The target is clathrin heavy chain from Dreissena polymorpha, in the segment shown here: MCSEYCWERIYVTNNPQHKLITLATDGALISTFMDPELQYPWGVHVTPYGQVLVCGHISHTVMQVDREGSKKLATLISKSDGVSRPISVCYNTNTHQIIVGLYRLDKIKVLE

The starting design is an 80-residue minibinder: QNHMDPESLRVLDSAIAGFSEEDKRFSRLAAGFLFRNRQDKLERAKRSGRPASFNIALAKSGRSVVASFLPNGRFSAVAQ

Backbone model:
Amino acid sequence: MCSEYCWERIYVTNNPQHKLITLATDGALISTFMDPELQYPWGVHVTPYGQVLVCGHISHTVMQVDREGSKKLATLISKSDGVSRPISVCYNTNTHQIIVGLYRLDKIKVLE
Amino acid sequence: QNHMDPESLRVLDSAIAGFSEEDKRFSRLAAGFLFRNRQDKLERAKRSGRPASFNIALAKSGRSVVASFLPNGRFSAVAQ
């Protein structure tokens, strides 16, 4: 536990306005992020390495954003990877896999 | 500072009752941020007939709470 570790962030998805909002732990606004590949954002997960993963439910994407929530680092997963309507994401540190929950399907997508 | 009315605060506090004290504090800060523009969110909910919903994700603990502004003018919160 201790490593990123002296600081923490609060992430808020503004789903209908397509924004990822990042707040400091004192409530101060750090960033507001929008990107064409992030539409109707919902699930957010921070890996133990400080990587921020966010789902674009309607854009059919999982995107990596920097720790401050201000810059797209990569679009990790898209519809061409067989992912549709992602609503949740997590990183399994034991298997080094990204697990994506899909809307209306009792299915997950496991990605490395 | 916190722009939440007492009823909405009670709704939030009920939803996050199982959170750590640190996570409760973060949840209240994020909800307070959302309430700064609550009229815009309430108007959107009334116009669409659907809740205006926001997922508050707490990075360290992995806990989250969905805060919703409802068409009837009320606020709801559900921990995940």
């Amino acid at each position: 536990m201790c490593s990123e570790y002296c600081w923490e962030r609060i992430y808020v998805t503004n789903n209908p306005q397509h924004k990822l909002i990042t707040l400091a732990t004192d409530g101060a606004l750090i960033s507001t992020f929008m990107d064409p590949e992030l539409q109707y954002p919902w699930g957010v997960h921070v890996t133990p390495y400080g990587q921020v993963l966010v789902c674009g439910h309607i854009s059919h994407t999982v995107m990596q954003v920097d720790r401050e929530g201000s810059k797209k680092l990569a679009t990790l997963i898209s519809k061409s990877d067989g992912v549709s309507r992602p609503i949740s994401v997590c990183y399994n540190t034991n298997t080094h896999q990204i697990i994506v929950g899909l809307y209306r399907l009792d299915k997950i997508k496991v990605l490395e | 500072q916190n722009h939440m009315d007492p009823e909405s605060l009670r709704v939030l506090d009920s939803a996050i009752a199982g959170f750590s004290e640190e996570d409760k504090r973060f949840s209240r800060l994020a909800a307070g941020f959302l309430f700064r523009n609550r009229q815009d969110k309430l108007e959107r909910a009334k116009r669409s007939g659907r809740p205006a919903s926001f997922n508050i994700a707490l990075a360290k603990s992995g806990r989250s709470v969905v805060a919703s502004f409802l068409p009837n003018g009320r606020f709801s919160a559900v921990a995940q």

The site is mostly beta sheet. Binder strand 1 and the following loop pair with the target backbone at R9, Y11 and T13, while side chains from binder strands 1 and 2 rest against target W42. Binder helix 2 lies across a hydrophobic patch formed by target I10, V12, I21, L23 and L29. All structures and outcomes here are computed predictions, with no measured affinity behind them.

## Variant 1: L29A

Binder L29, in helix 2, leans on the target loop at D26 and G27. Trimming it to alanine gives a predicted gain, and this variant becomes the running best. A29 touches only D26, while binder A30 now reaches target I10 and binder A57 packs against target Y11. The binder may settle a little differently, though these contacts do not establish why leucine fares worse.

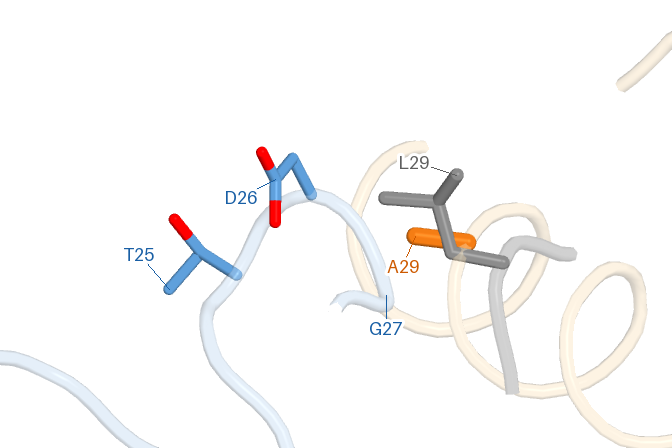
L29A beside target T25, D26 and G27, with the old side chain gray, the new one orange and target residues blue. Throughout, dashed lines are the polar contacts of just the one model drawn; the text follows the consensus of the predictions, so the two can differ.

## Variant 2: A30L

Next along the helix, binder A30 sits against target I10. Leucine here brings a large predicted loss relative to the running best, so alanine stays. The binder can no longer be placed reliably on the target, which leaves no new contacts to read. Most likely there is too little room between helix and sheet.

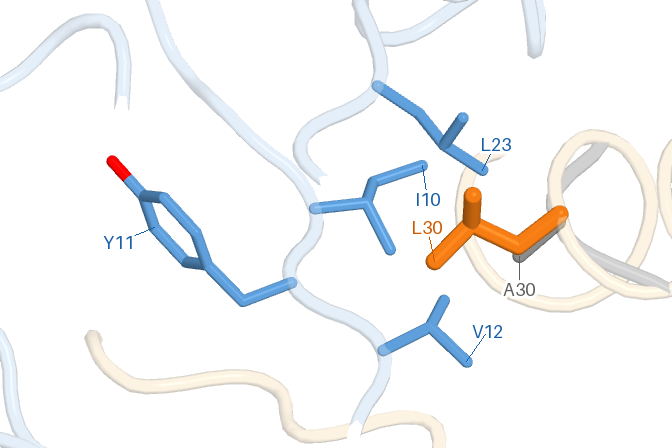
A30L laid onto the earlier design's pose, with target I10, Y11, V12 and L23.

## Variant 3: A30T

Threonine replaces the same alanine facing target I10. Predicted affinity is far lower, and the edit is dropped. Again no dependable bound arrangement emerges. Since both a large hydrophobic residue and a smaller polar one do badly, added bulk is the simplest explanation, perhaps compounded by threonine's poor fit in helices.

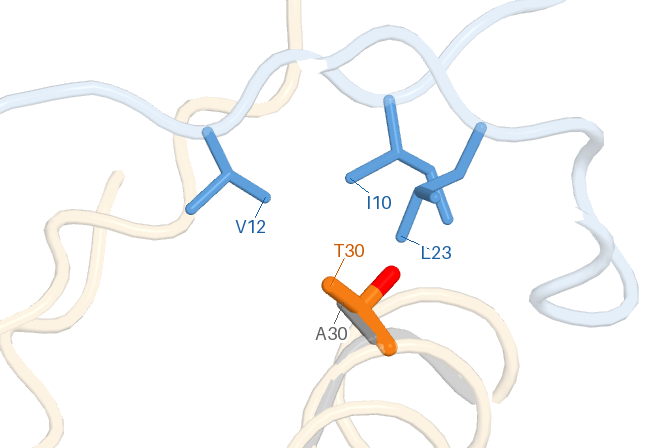
A30T superimposed on the earlier design's pose, with target I10, V12 and L23.

## Variant 4: K41D

Binder K41, farther along helix 2, has no persistent contact with the target. Aspartate here is predicted to stabilize the complex, making L29A+K41D the running best. D41 hydrogen-bonds to target N14 and Q17, plausibly because a short carboxylate suits these amide donors.

Elsewhere, binder R36 gains a hydrogen bond to the backbone of target G27, and binder S53 pairs backbone to backbone with target N15. Binder E22 also comes near the like-charged target E8, a possible cost that appears to be outweighed.

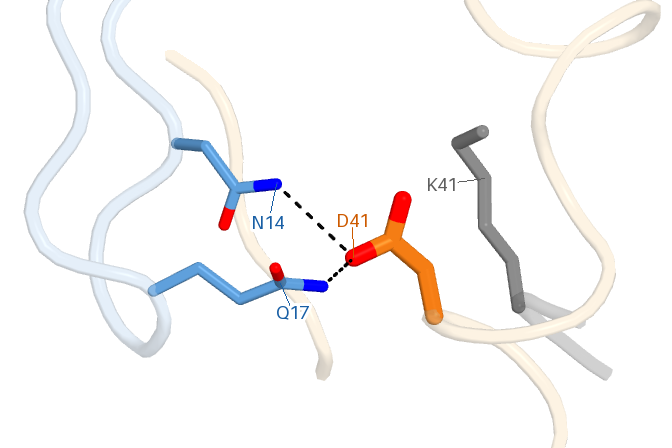
K41D with target N14 and Q17.

## Variant 5: F26A

In helix 2, the ring of binder F26 covers target I10 and T25. Cutting it back to alanine leaves predicted affinity about the same, and the running best stands. A26 still touches I10 but not T25, and binder R36 loses its bond to target G27. The ring apparently contributes less than its size suggests.

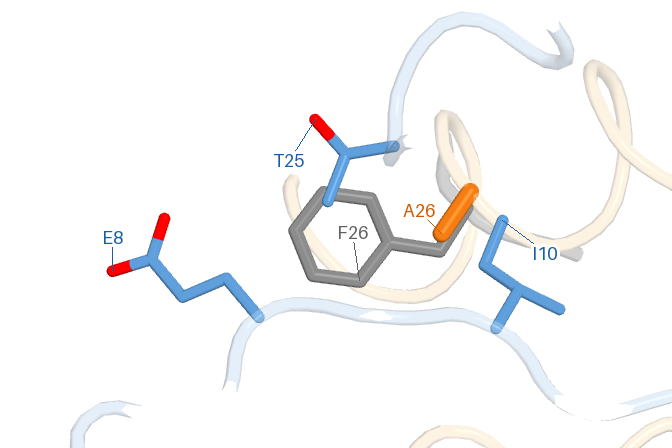
F26A with target E8, I10 and T25.

## Variant 6: S53A

Binder S53, in strand 1, pairs with the backbone of target N15 and rests on target W42. The predicted effect of alanine is neutral, so serine is retained. A53 keeps both interactions, which suggests the hydroxyl is dispensable. Binder A59 loses its backbone bond and packing with target R9, while binder E22 moves away from target E8.

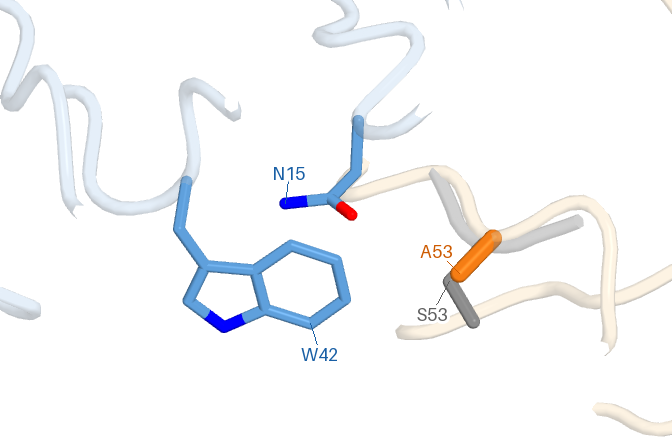
S53A with target N15 and W42.

## Variant 7: D40G

Binder D40 hydrogen-bonds from helix 2 to target Q17. Glycine is expected neither to enhance nor to reduce affinity, and is not carried forward. G40 makes no lasting contact, and binder A59 stops packing against target R9. Binder R44 picks up a hydrogen bond to Q17, however, which may compensate.

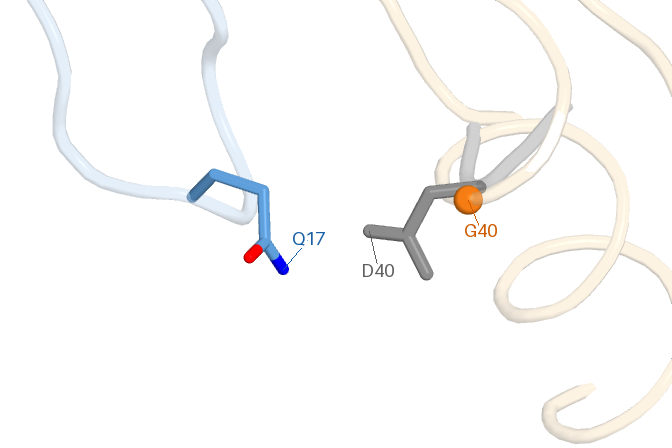
D40G with target Q17.

## Variant 8: R44Q

Binder R44, also in helix 2, lies against target Q17. With glutamine, predicted affinity is level with the running best, which keeps its arginine. Q44 rests on target P16 instead, so the positive charge seems unnecessary at this edge.

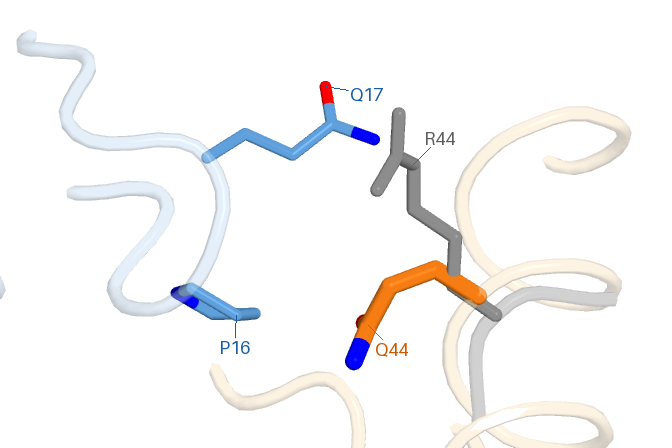
R44Q with target P16 and Q17.

## Variant 9: F26E

Glutamate replaces the binder ring that covers target I10 and T25. There is no clear predicted gain or loss, and F26 remains. E26 touches both residues, presumably through its methylene groups, which would leave the carboxylate free to face solvent.

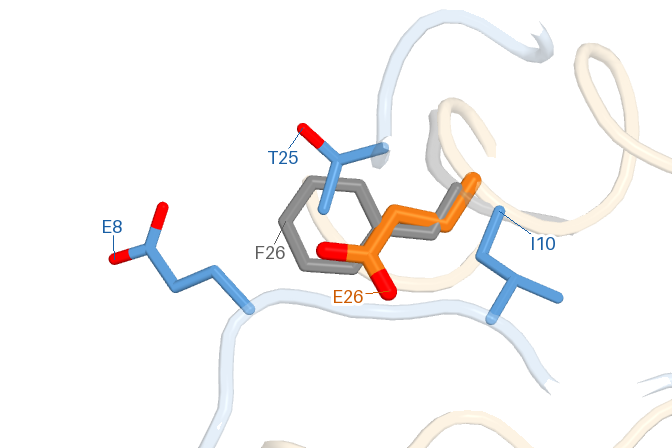
F26E with target E8, I10 and T25.

## Variant 10: A29E

Binder A29 touches target D26. Putting glutamate there has little predicted effect, and the running best is unchanged. E29 still contacts D26 despite their like charges. Around target E8, binder K60 loses its salt bridge and packing while the like-charged binder E22 withdraws, changes that may offset each other.

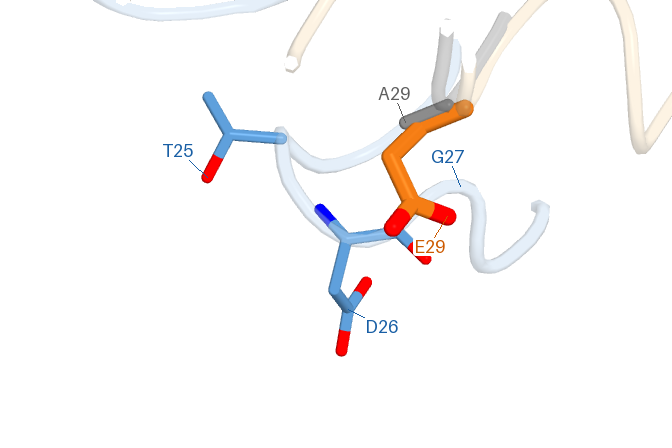
A29E with target T25, D26 and G27.

## Variant 11: A57I

In strand 1, binder A57 pairs with the backbone of target Y11 and touches target V44. The complex is predicted to be about as stable with isoleucine, so the edit is set aside. I57 keeps those interactions and adds packing against Y11, while binder A59 loses its packing with target R9. There seems to be room for a branched residue but little reward.

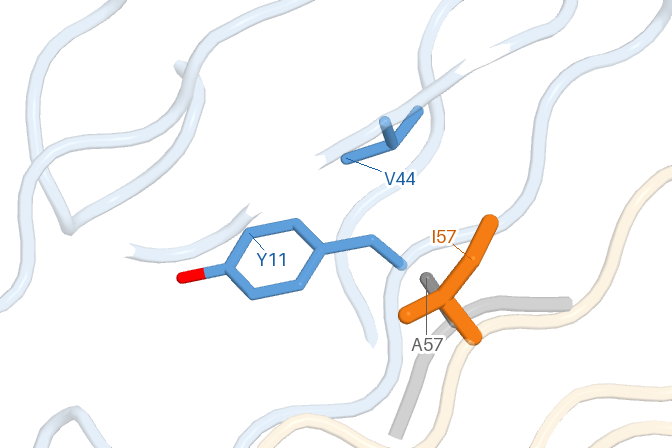
A57I with target Y11 and V44.

## Variant 12: V66I

Binder V66 meets target W42 from strand 2. Predicted affinity holds steady with isoleucine, and valine stays. I66 meets the same tryptophan, and its extra carbon finds no new partner.

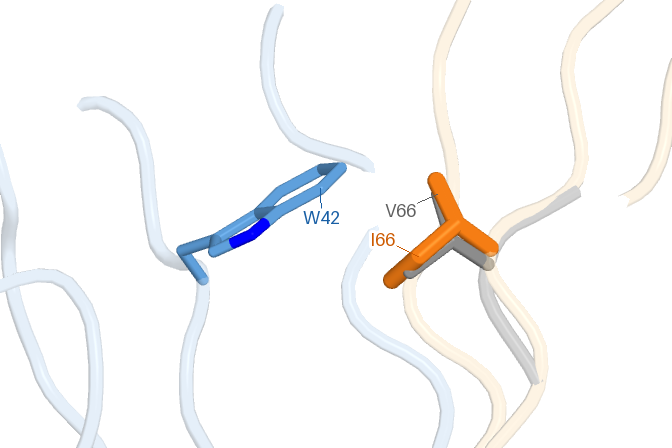
V66I with target W42.

## Variant 13: K60N

Binder K60, in the loop after strand 1, lies along target E8 and forms a salt bridge with it. Asparagine is predicted to make little difference and is not adopted. N60 only grazes E8, binder L58 loses contact with target I10, and binder A59 loses its backbone bond and packing with target R9. The contacts do not explain why so much can go at no evident cost.

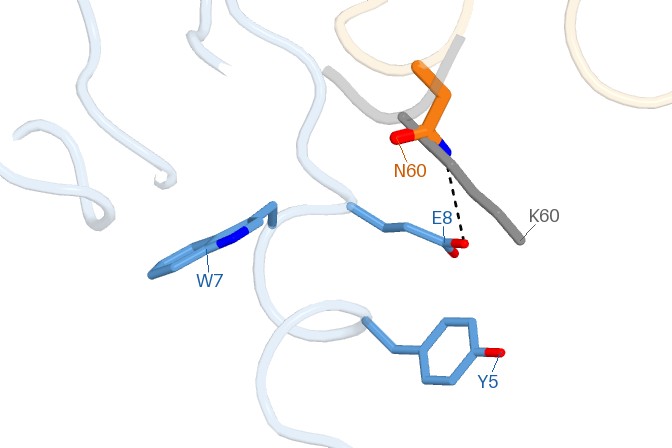
K60N with target Y5, W7 and E8.

## Variant 14: S53T

Threonine replaces the binder serine that pairs with target N15 and touches target W42. The prediction is essentially unchanged, as is the running best. T53 preserves both interactions, and binder R44 gains a hydrogen bond to target Q17. Threonine generally suits strands, but that brings no apparent advantage here.

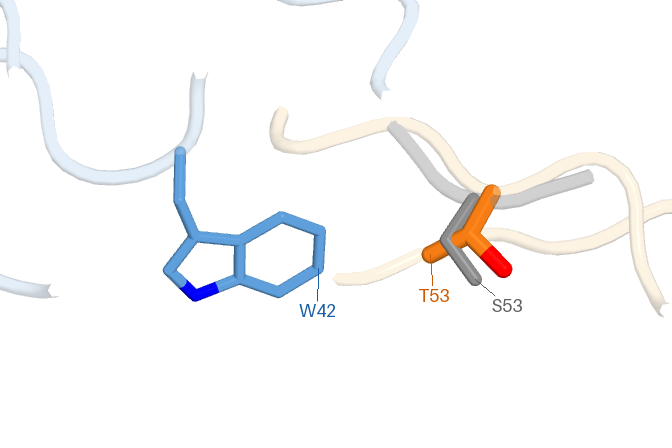
S53T with target W42.

## Variant 15: A29Y

Binder A29, against target D26, becomes tyrosine. Expected affinity is about the same, so alanine is kept. Y29 spreads over target T25, D26 and G27, while binder A30 loses target I10 and binder R36 loses its bond to G27. With tyrosine and glutamate both tolerated, size alone is unlikely to explain the earlier predicted gain from removing leucine.

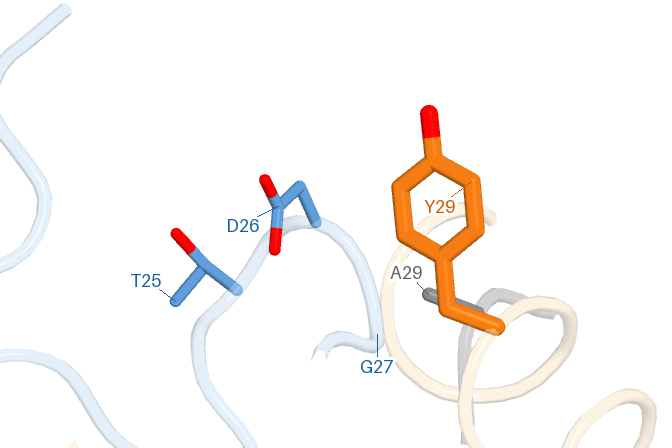
A29Y with target T25, D26 and G27.

## Variant 16: S53F

Phenylalanine takes the place of binder S53 beside target N15 and W42. It is predicted neither to stabilize nor to destabilize the complex, and serine remains. F53 holds the same contacts, and binder K60 gains a backbone bond with target W7. This tolerance fits a position that works mainly through its backbone.

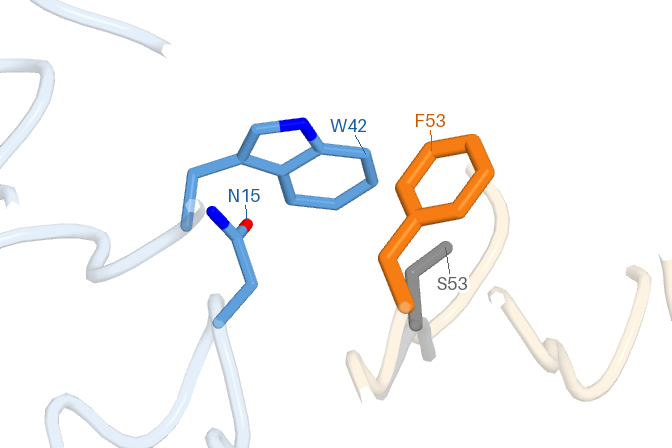
S53F with target N15 and W42.

## Variant 17: N55M

Binder N55, in strand 1, bonds through its backbone to target T13, and both packs against target W42 and hydrogen-bonds to its backbone. Methionine has a neutral predicted effect and is not carried forward. M55 keeps the T13 bonds and loses the one to W42, lying against W42 and target G43. The added packing may make up for the polar contact.

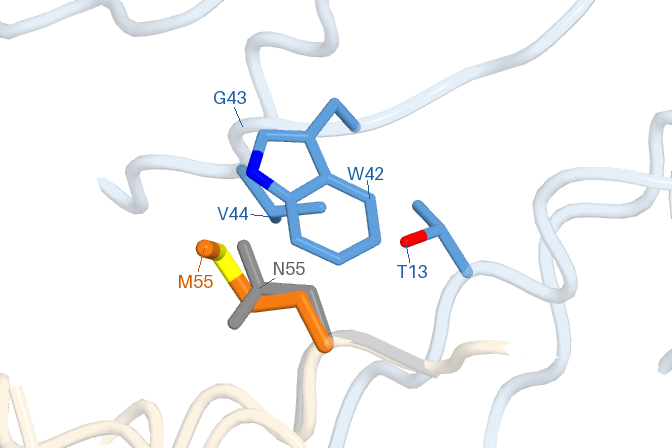
N55M with target T13, W42, G43 and V44.

## Variant 18: F26Y

This edit adds a hydroxyl to the binder ring over target I10 and T25. Predicted affinity matches the running best, which keeps F26. Y26 covers the same residues, and binder A59 loses its packing with target R9. The hydroxyl appears to add nothing useful.

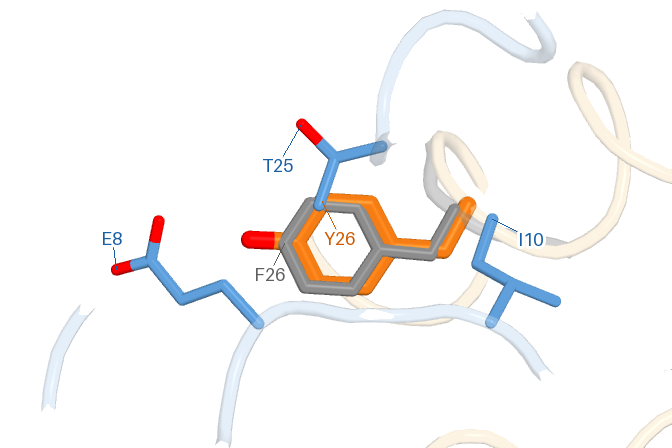
F26Y with target E8, I10 and T25.

## What the target wants

The best design overall is L29A+K41D, with a large predicted gain over the start and a confidently modelled interface: QNHMDPESLRVLDSAIAGFSEEDKRFSRAAAGFLFRNRQDDLERAKRSGRPASFNIALAKSGRSVVASFLPNGRFSAVAQ

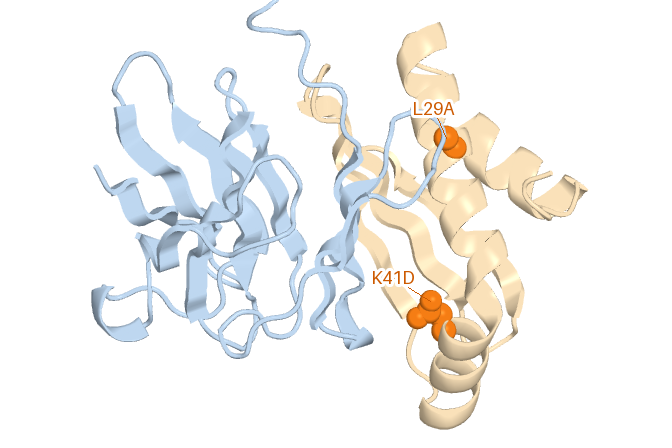
The final complex, with the target pale blue, the binder pale orange and the side chains changed by L29A+K41D as orange spheres.

The predictions favor a binder strand paired along the target's sheet, with binder positions 53, 55, 57 and 59 bonding to the backbone of target N15, T13, Y11 and R9. The side chains tried at 53, 55 and 57 matter little, and all preserve their own backbone pairing. Hydrophobic binder residues cover the sheet: F54 and I56 on target V12, L58 on target I10, and F33 on target I21, L23 and L29. These are never edited, so their importance is inferred from the structure alone. Either valine or isoleucine at binder 66 suits target W42.

The clearest preferences lie in binder helix 2. The predictions favor alanine at 30, facing target I10, and aspartate at 41, within hydrogen-bonding reach of target N14 and Q17. At binder 29, alanine is preferred to leucine, and glutamate and tyrosine do about as well as alanine. Binder positions 26, 40, 44 and 60 accept the replacements tried without benefit. Above all, the predictions argue against added bulk at position 30, where even threonine is expected to reduce affinity sharply.